# Side-chain changes in a minibinder against a Bacillaceae phosphoesterase

Target phosphoesterase: MARALIISDTHGLTEEVAKAASLFSFDRAFHCGDFCVDENRFPFNKMTLVKGNNDVHAAVPLDQELEWQGIRFFVTHGHTYQVHYSMLQLKYRAQEASAQVVLFGHTHHPVCFEEEGIIYVNPGSFKEPRGFSKPTFILLDIEGDEGDKQLQFTYYDHRYQQVPELSRTFRLRA

Starting binder, 67 residues: SKEAEAEALLKKAQGGGAVEVFREYIYYHMKVQGDPAPLYAAHIVLEKHDPELAELFDKVWDEVAAE

In silico complex, binder last:
């Protein structure tokens, strides 16, 4: 069993992000961009980061392709794929990367869905929600064997309460 | 509690040998328990009381993580 913190669009909140990270057990943290502070500032220096449209001077990549727990992740802010207007460019890029899970931000809109074998996840904004009434983040729980994994995306709000109406579970089979 | 552990860590580090104190604490939580949440809580407490120790804790954390 492995667990990831997934957070995005924190827009300068720093102590609040560290607090959230201190309250949950997890193995890895992903930030989908627009942290809007120095990338070497705690807690961001302990996370997998990508550059958002408001992270102009950050020395971090725009996108990351990585494998973790036998799962291929594609992490992006999404602004370079115009996700405000359409998911089409991001979907093509995810297919090109052979991604199984796409983590993105930018829209501040929490979404979690599967299309053509690829799971697309936006944790929403930790600070400025859109499309949902509260700031949110995710804990991802990964269970199972190499060829048959269950991925549970549990949304939490700014008071650290679960948001079951946003939360989703998926199966990945090799 | 994680706060109580962090306060004890702060006192122990202030008593000398901070690098060794931090390395033992970080290694235990990261490599033995596999849970960094106590490390985040420790950094919060250290930053509040002694930012230079927080910076040292942060560097030792990166070193252990690289192993």
């Amino acid at each position: 069993m492995a667990r990831a913190l997934i957070i995005s669009d924190t827009h300068g909140l720093t102590e609040e992000v560290a607090k959230a990270a201190s309250l949950f057990s997890f193995d890895r943290a992903f930030h989908c961009g627009d942290f809007c502070v120095d990338e070497n500032r705690f807690p961001f220096n302990k996370m997998t980061l990508v550059k958002g449209n408001n992270d102009v001077h950050a020395a971090v990549p725009l996108d990351q392709e990585l494998e973790w727990q036998g799962i291929r992740f594609f992490v992006t802010h999404g602004h370079t794929y115009q996700v405000h207007y359409s998911m089409l460019q991001l979907k093509y890029r995810a297919q090109e990367a052979s991604a199984q899970v796409v983590l993105f931000g930018h829209t501040h809109h929490p979404v979690c869905f599967e299309e053509e074998g690829i799971i697309y996840v936006n944790p929403g904004s930790f600070k400025e929600p859109r499309g949902f009434s509260k700031p949110t983040f995710i804990l991802l729980d990964i269970e199972g064997d190499e060829g048959d994994k269950q991925l549970q995306f549990t949304y939490y709000d700014h008071r650290y309460q679960q948001v079951p109406e946003l939360s989703r579970t998926f199966r990945l089979r090799a | 509690s994680k706060e109580a552990e962090a306060e004890a860590l702060l006192k122990k580090a202030q008593g000398g040998g901070a690098v060794e104190v931090f390395r033992e604490y970080i290694y235990y939580h990261m490599k033995v328990q596999g849970d960094p949440a106590p490390l985040y809580a420790a950094h919060i407490v250290l930053e509040k009381h002694d930012p230079e120790l927080a910076e040292l804790f942060d560097k030792v954390w990166d070193e252990v993580a690289a192993e």

The site comprised a target helix bearing A18, K19, A21 and S22, the following loop with S25, F26 and D27, and a neighbouring patch of F42, P43, N45 and K46. The binder faced it mainly with helices 3 and 4 and the loop before helix 3. All structures and outcomes here were computed, and none was checked by experiment.

Each variant was built from and compared with the baseline, the best design up to that point.

## 1. Y40E

Y40E ranked far worse than the starting design. Binder Y40, on helix 3, had nestled among target A21, S22, F26, F42, P43 and K46. With glutamate, the binder could not be placed reliably on the target. A charged carboxylate was probably a poor substitute for an aromatic ring in these largely nonpolar surroundings.

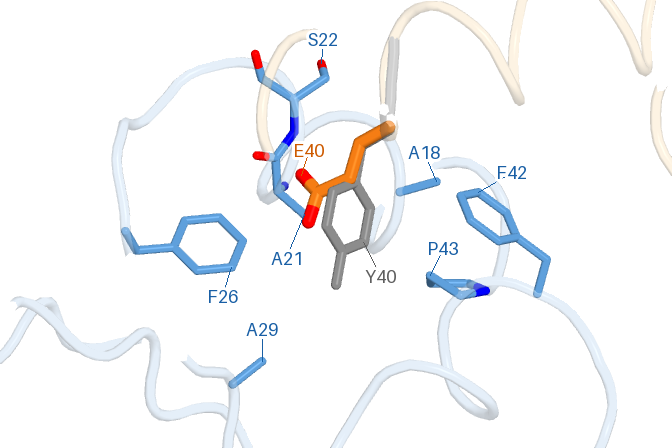
Y40E laid onto the earlier design's pose near target A21, S22, F26 and F42, with the old side chain gray, the new one orange and target residues blue. Dashes in these pictures mark polar contacts in a single prediction; the text follows the consensus of the predictions, so the two can differ.

## 2. P36L

Predicted binding improved greatly with P36L. Proline, at the start of binder helix 3, had rested against target F26. Leucine lay against both F26 and D27 and formed a main-chain hydrogen bond with F26, while binder D35 gained its own bond to the F26 backbone.

Proline lacks the amide hydrogen that other residues can donate, so the change probably supplied a backbone donor along with broader nonpolar contact. This variant became the baseline.

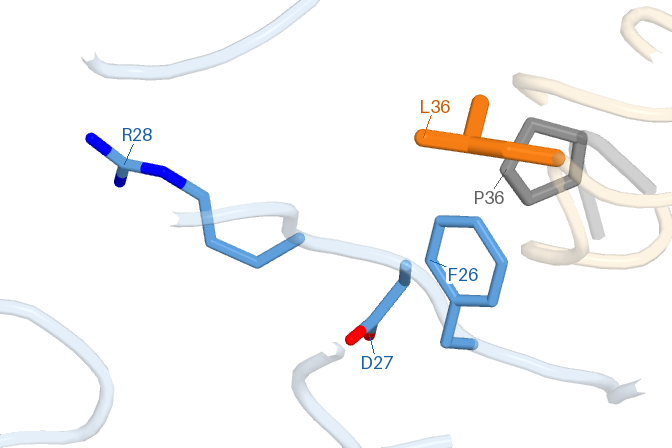
P36L beside target F26, D27 and R28.

## 3. D35L

D35L ranked worse. In the loop before binder helix 3, aspartate had sat against target S25 and hydrogen-bonded to it and to the F26 backbone. Leucine, whose side chain cannot form such bonds, only grazed S25. Binder Y40 picked up contact with target K46, but this apparently did not offset the lost polar pairing.

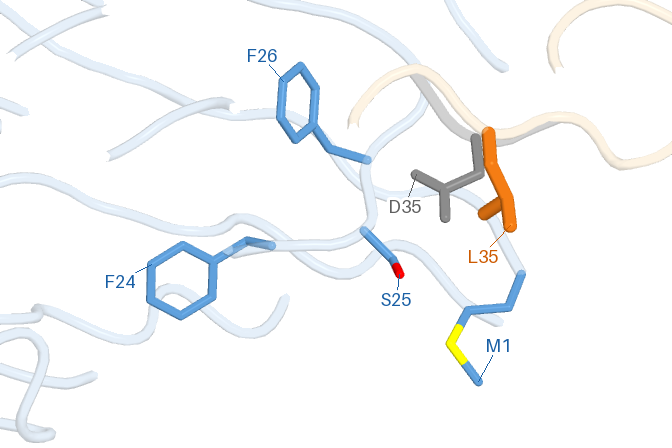
D35L near target F24, S25 and F26.

## 4. H29Y

With H29Y, predicted binding improved. Neither histidine nor tyrosine at this position on binder helix 2 made lasting contact with the target, so the contacts did not explain the gain. The larger ring may have helped the binder's own packing. The baseline now carried H29Y/P36L.

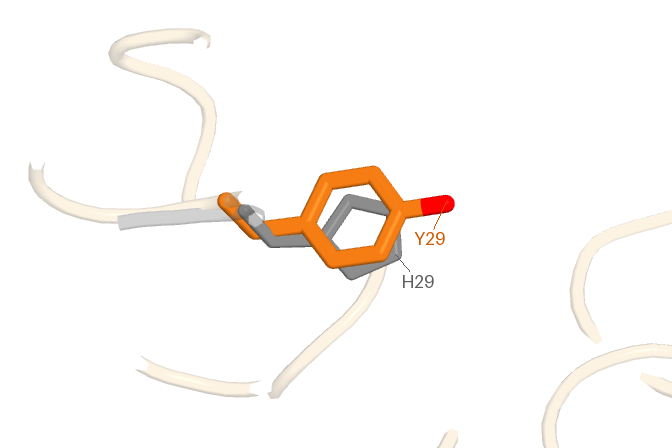
H29Y, with no target residue close enough to be drawn.

## 5. E24K

The charge reversal E24K reduced predicted binding. This position also lay on binder helix 2, with no persistent target contact before or after. Altered electrostatics within the binder could have been responsible, but the interface offered no direct explanation.

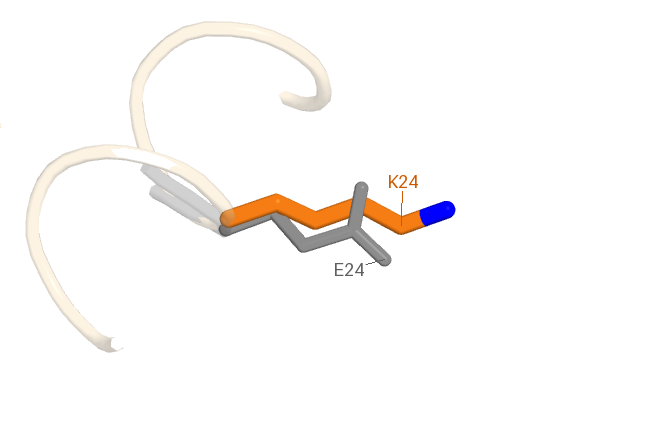
E24K, with no target residue within drawing range.

## 6. Y25F

Y25F left predicted binding essentially unchanged. The change removed a hydroxyl from binder helix 2 while preserving the ring, and neither residue engaged the target steadily. The hydroxyl appeared to matter little, and the baseline kept tyrosine.

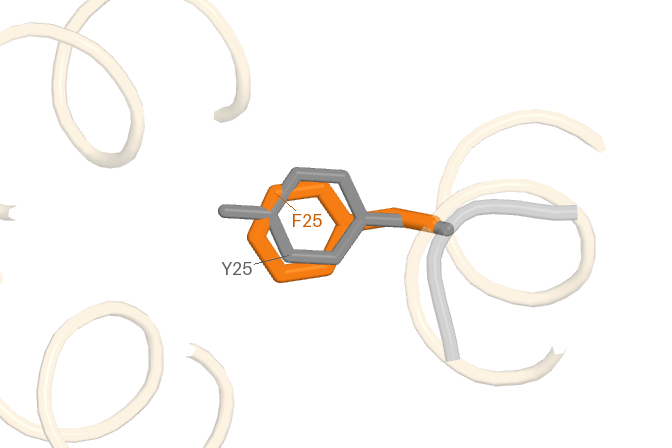
Y25F, with no target residue near enough to show.

## 7. D58Q

The D58Q variant ranked worse. Aspartate on binder helix 4 had formed a salt bridge with target K46, a hydrogen bond to N45 and a backbone hydrogen bond with K46. Glutamine preserved the hydrogen bonds and leaned against F42 and K46, but its neutral amide could not form the salt bridge. The charge therefore seemed more valuable than the added packing.

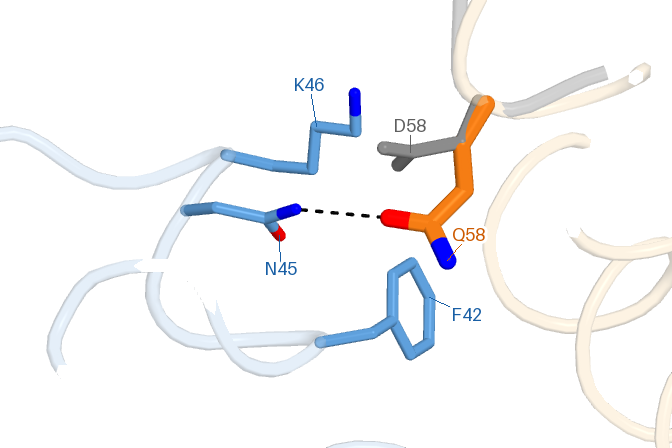
D58Q beside target F42, N45 and K46.

## 8. Y40G

Predicted binding fell sharply with Y40G, and no dependable model of the complex emerged. In the baseline, the binder's tyrosine touched target A21, S22, F26, F42 and P43, bridging the separate parts of the site. Glycine introduced no charge, which suggested that losing the ring was damaging in itself, although glycine can also destabilize a helix.

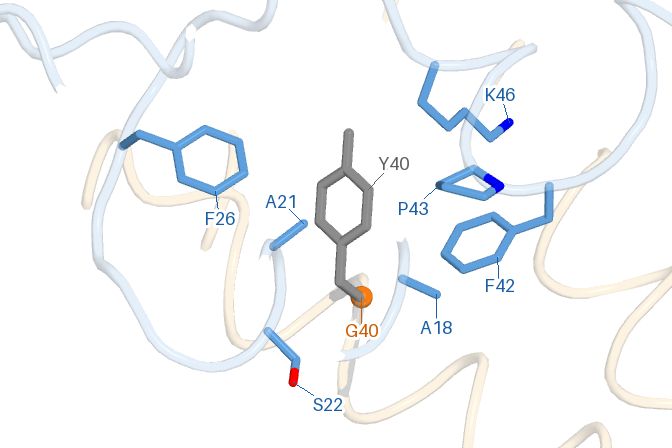
Y40G among target A21, S22, F26, F42 and P43.

## 9. D35S

D35S ranked far worse. Serine in the binder loop still hydrogen-bonded to target S25, but it lost aspartate's packing there and the bond to the F26 backbone. Together with D35L, this suggested a need for a group able to reach both S25 and F26. The contacts did not show why serine cost more than leucine had against the earlier baseline.

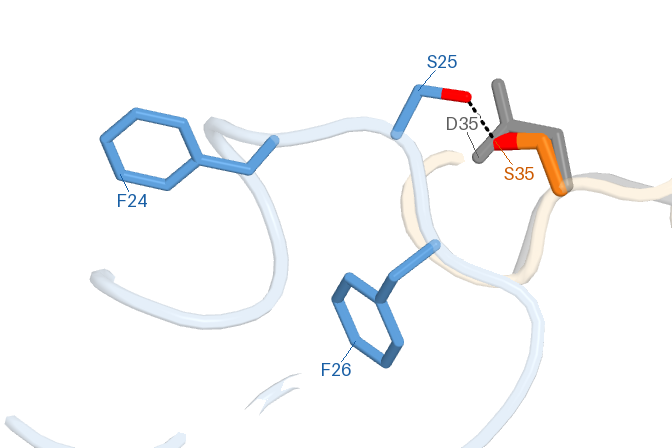
D35S near target F24, S25 and F26.

## 10. K2S

The ranking stayed about level with K2S. In the baseline, this lysine near the binder's N-terminus hydrogen-bonded to the backbone of target S22, whereas serine held no steady contact. A bond made by a flexible residue at the edge of the interface probably contributed little. The baseline retained K2.

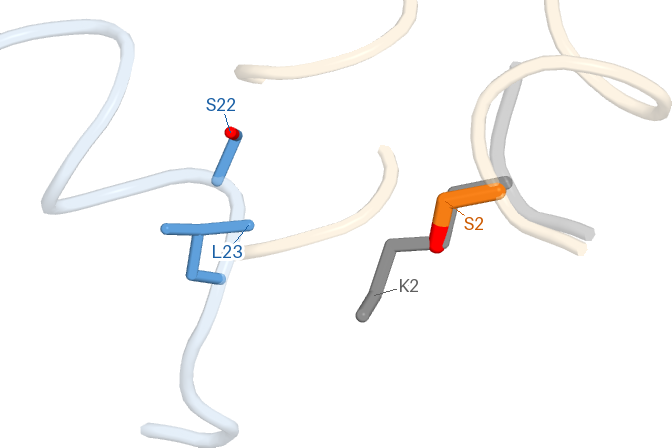
K2S near target S22 and L23.

## 11. D58T

Predicted binding was reduced by D58T. Threonine on binder helix 4 kept the backbone hydrogen bond with target K46 but gave up the salt bridge and the bond to N45. Binder Y40 gained a hydrogen bond to the K46 backbone, without restoring the ranking. As with glutamine, the missing negative charge was a likely cause.

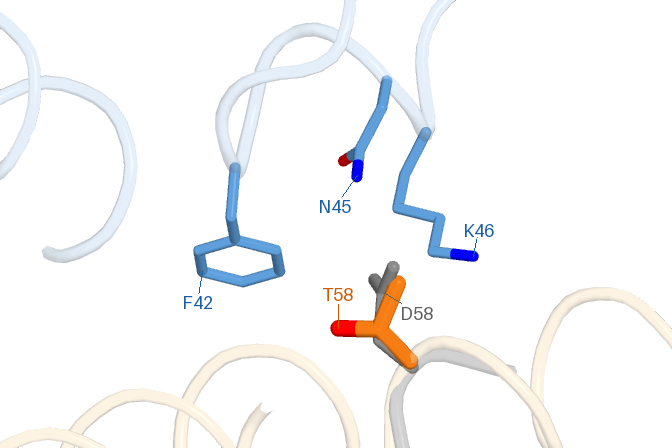
D58T beside target F42, N45 and K46.

## 12. Y40E

Y40E, this time in the H29Y/P36L baseline, again ranked far worse. The binder's tyrosine contacts with target A21, S22, F26, F42 and P43 gave way to an uncertain binding arrangement. The changes at positions 29 and 36 evidently could not compensate for the missing ring.

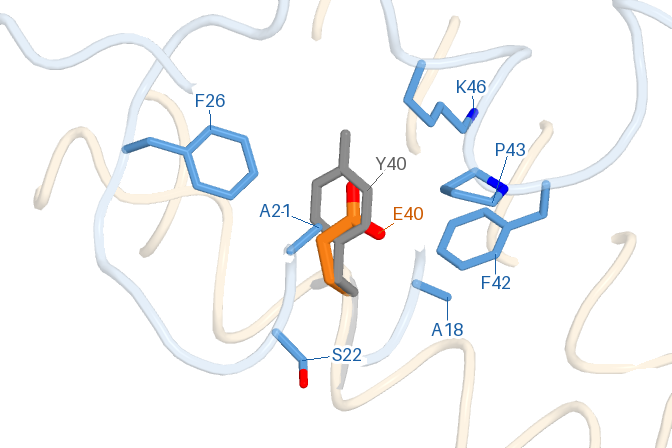
Y40E among target A21, S22, F26, F42 and P43.

## 13. L36R

L36R caused a large reduction in predicted binding. Arginine at the start of binder helix 3 kept the main-chain bond with target F26 and still touched D27, but it lost leucine's packing against F26 and formed no salt bridge with D27. Farther away, binder D58 lost its salt bridge with target K46 and merely lay against it.

The backbone bond alone thus seemed insufficient. Leucine, unlike either proline or arginine, combined that bond with nonpolar contact on F26.

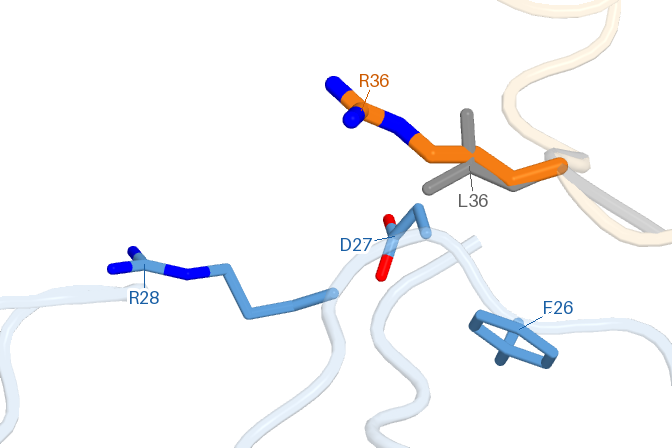
L36R beside target F26, D27 and R28.

## 14. Y40K

With Y40K the design ranked far worse, and its position on the target was unresolved. Lysine has a long aliphatic stem, but it is flexible and ends in a charge, unlike the flat ring that had fitted between target F26, F42 and their neighbours. Negative, positive and absent side chains had all fared badly at binder position 40, pointing to loss of aromatic packing as the shared cause.

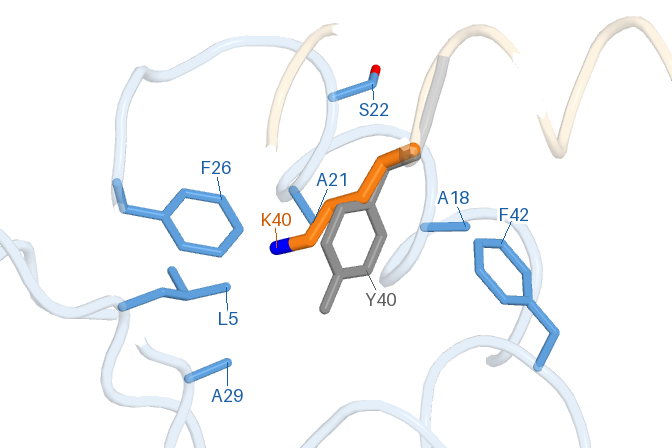
Y40K laid onto the earlier design's pose near target A21, S22, F26 and F42.

## 15. D58R

D58R ranked below the baseline. Arginine on binder helix 4 touched target F42 and kept the backbone bond with K46, but the salt bridge and the N45 bond disappeared. Binder I44 also lost contact with target A18. Since the neutral replacements had ranked worse too, loss of the acidic partner for K46 was a simpler explanation than repulsion between positive charges.

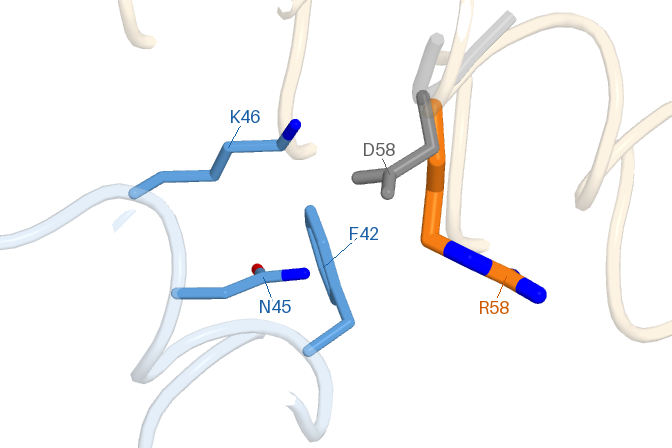
D58R beside target F42, N45 and K46.

## 16. I44G

Predicted binding was greatly reduced by I44G. Isoleucine on binder helix 3 had covered the small nonpolar side chain of target A18, and glycine made no lasting target contact. The penalty was large for so modest a contact, so a weakened helix or poorer packing within the binder may have contributed.

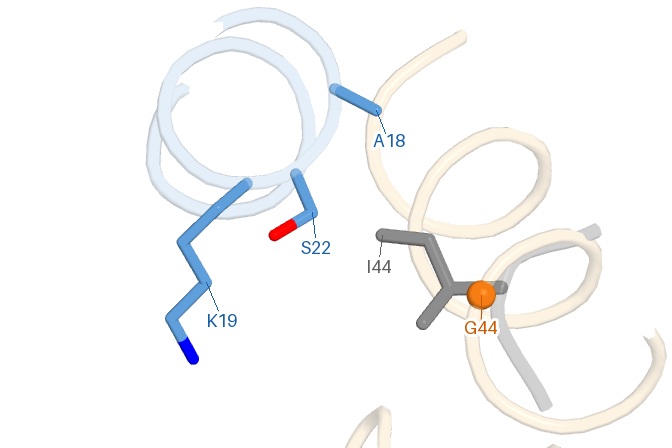
I44G near target A18, K19 and S22.

## The resulting design

The best design overall was H29Y/P36L, which ranked far better than the start and had a confidently predicted interface.

Its sequence: SKEAEAEALLKKAQGGGAVEVFREYIYYYMKVQGDLAPLYAAHIVLEKHDPELAELFDKVWDEVAAE

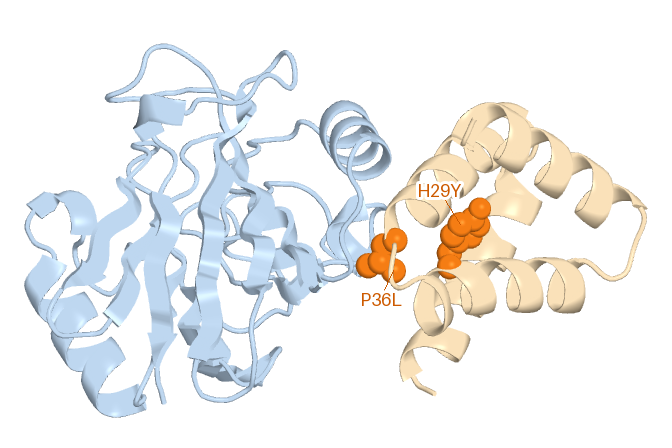
The final complex, with the target pale blue, the binder pale orange and the side chains that differ from the start shown as orange spheres.

## What this target wants from a binder

The predictions favored a large aromatic residue at binder position 40, set among target A21, S22, F26, F42 and P43, with a bulky nonpolar I44 over target A18. Along the target loop, they favored aspartate at binder position 35 for hydrogen bonds to S25 and the F26 backbone, followed by leucine at 36 for backbone pairing and packing with F26. Opposite target N45 and K46, they preferred the negatively charged binder D58.

Binder A37, H43, W61 and D62 also contacted the target but were never varied, so their requirements remained open. Away from the interface, binder Y29 and E24 were preferred for unclear reasons, while K2S and Y25F made little difference.

The choices to avoid, according to these predictions, were charged residues at binder position 40, glycine at 40 or 44, proline or arginine at 36, and replacements that gave up the carboxylate at 35 or 58.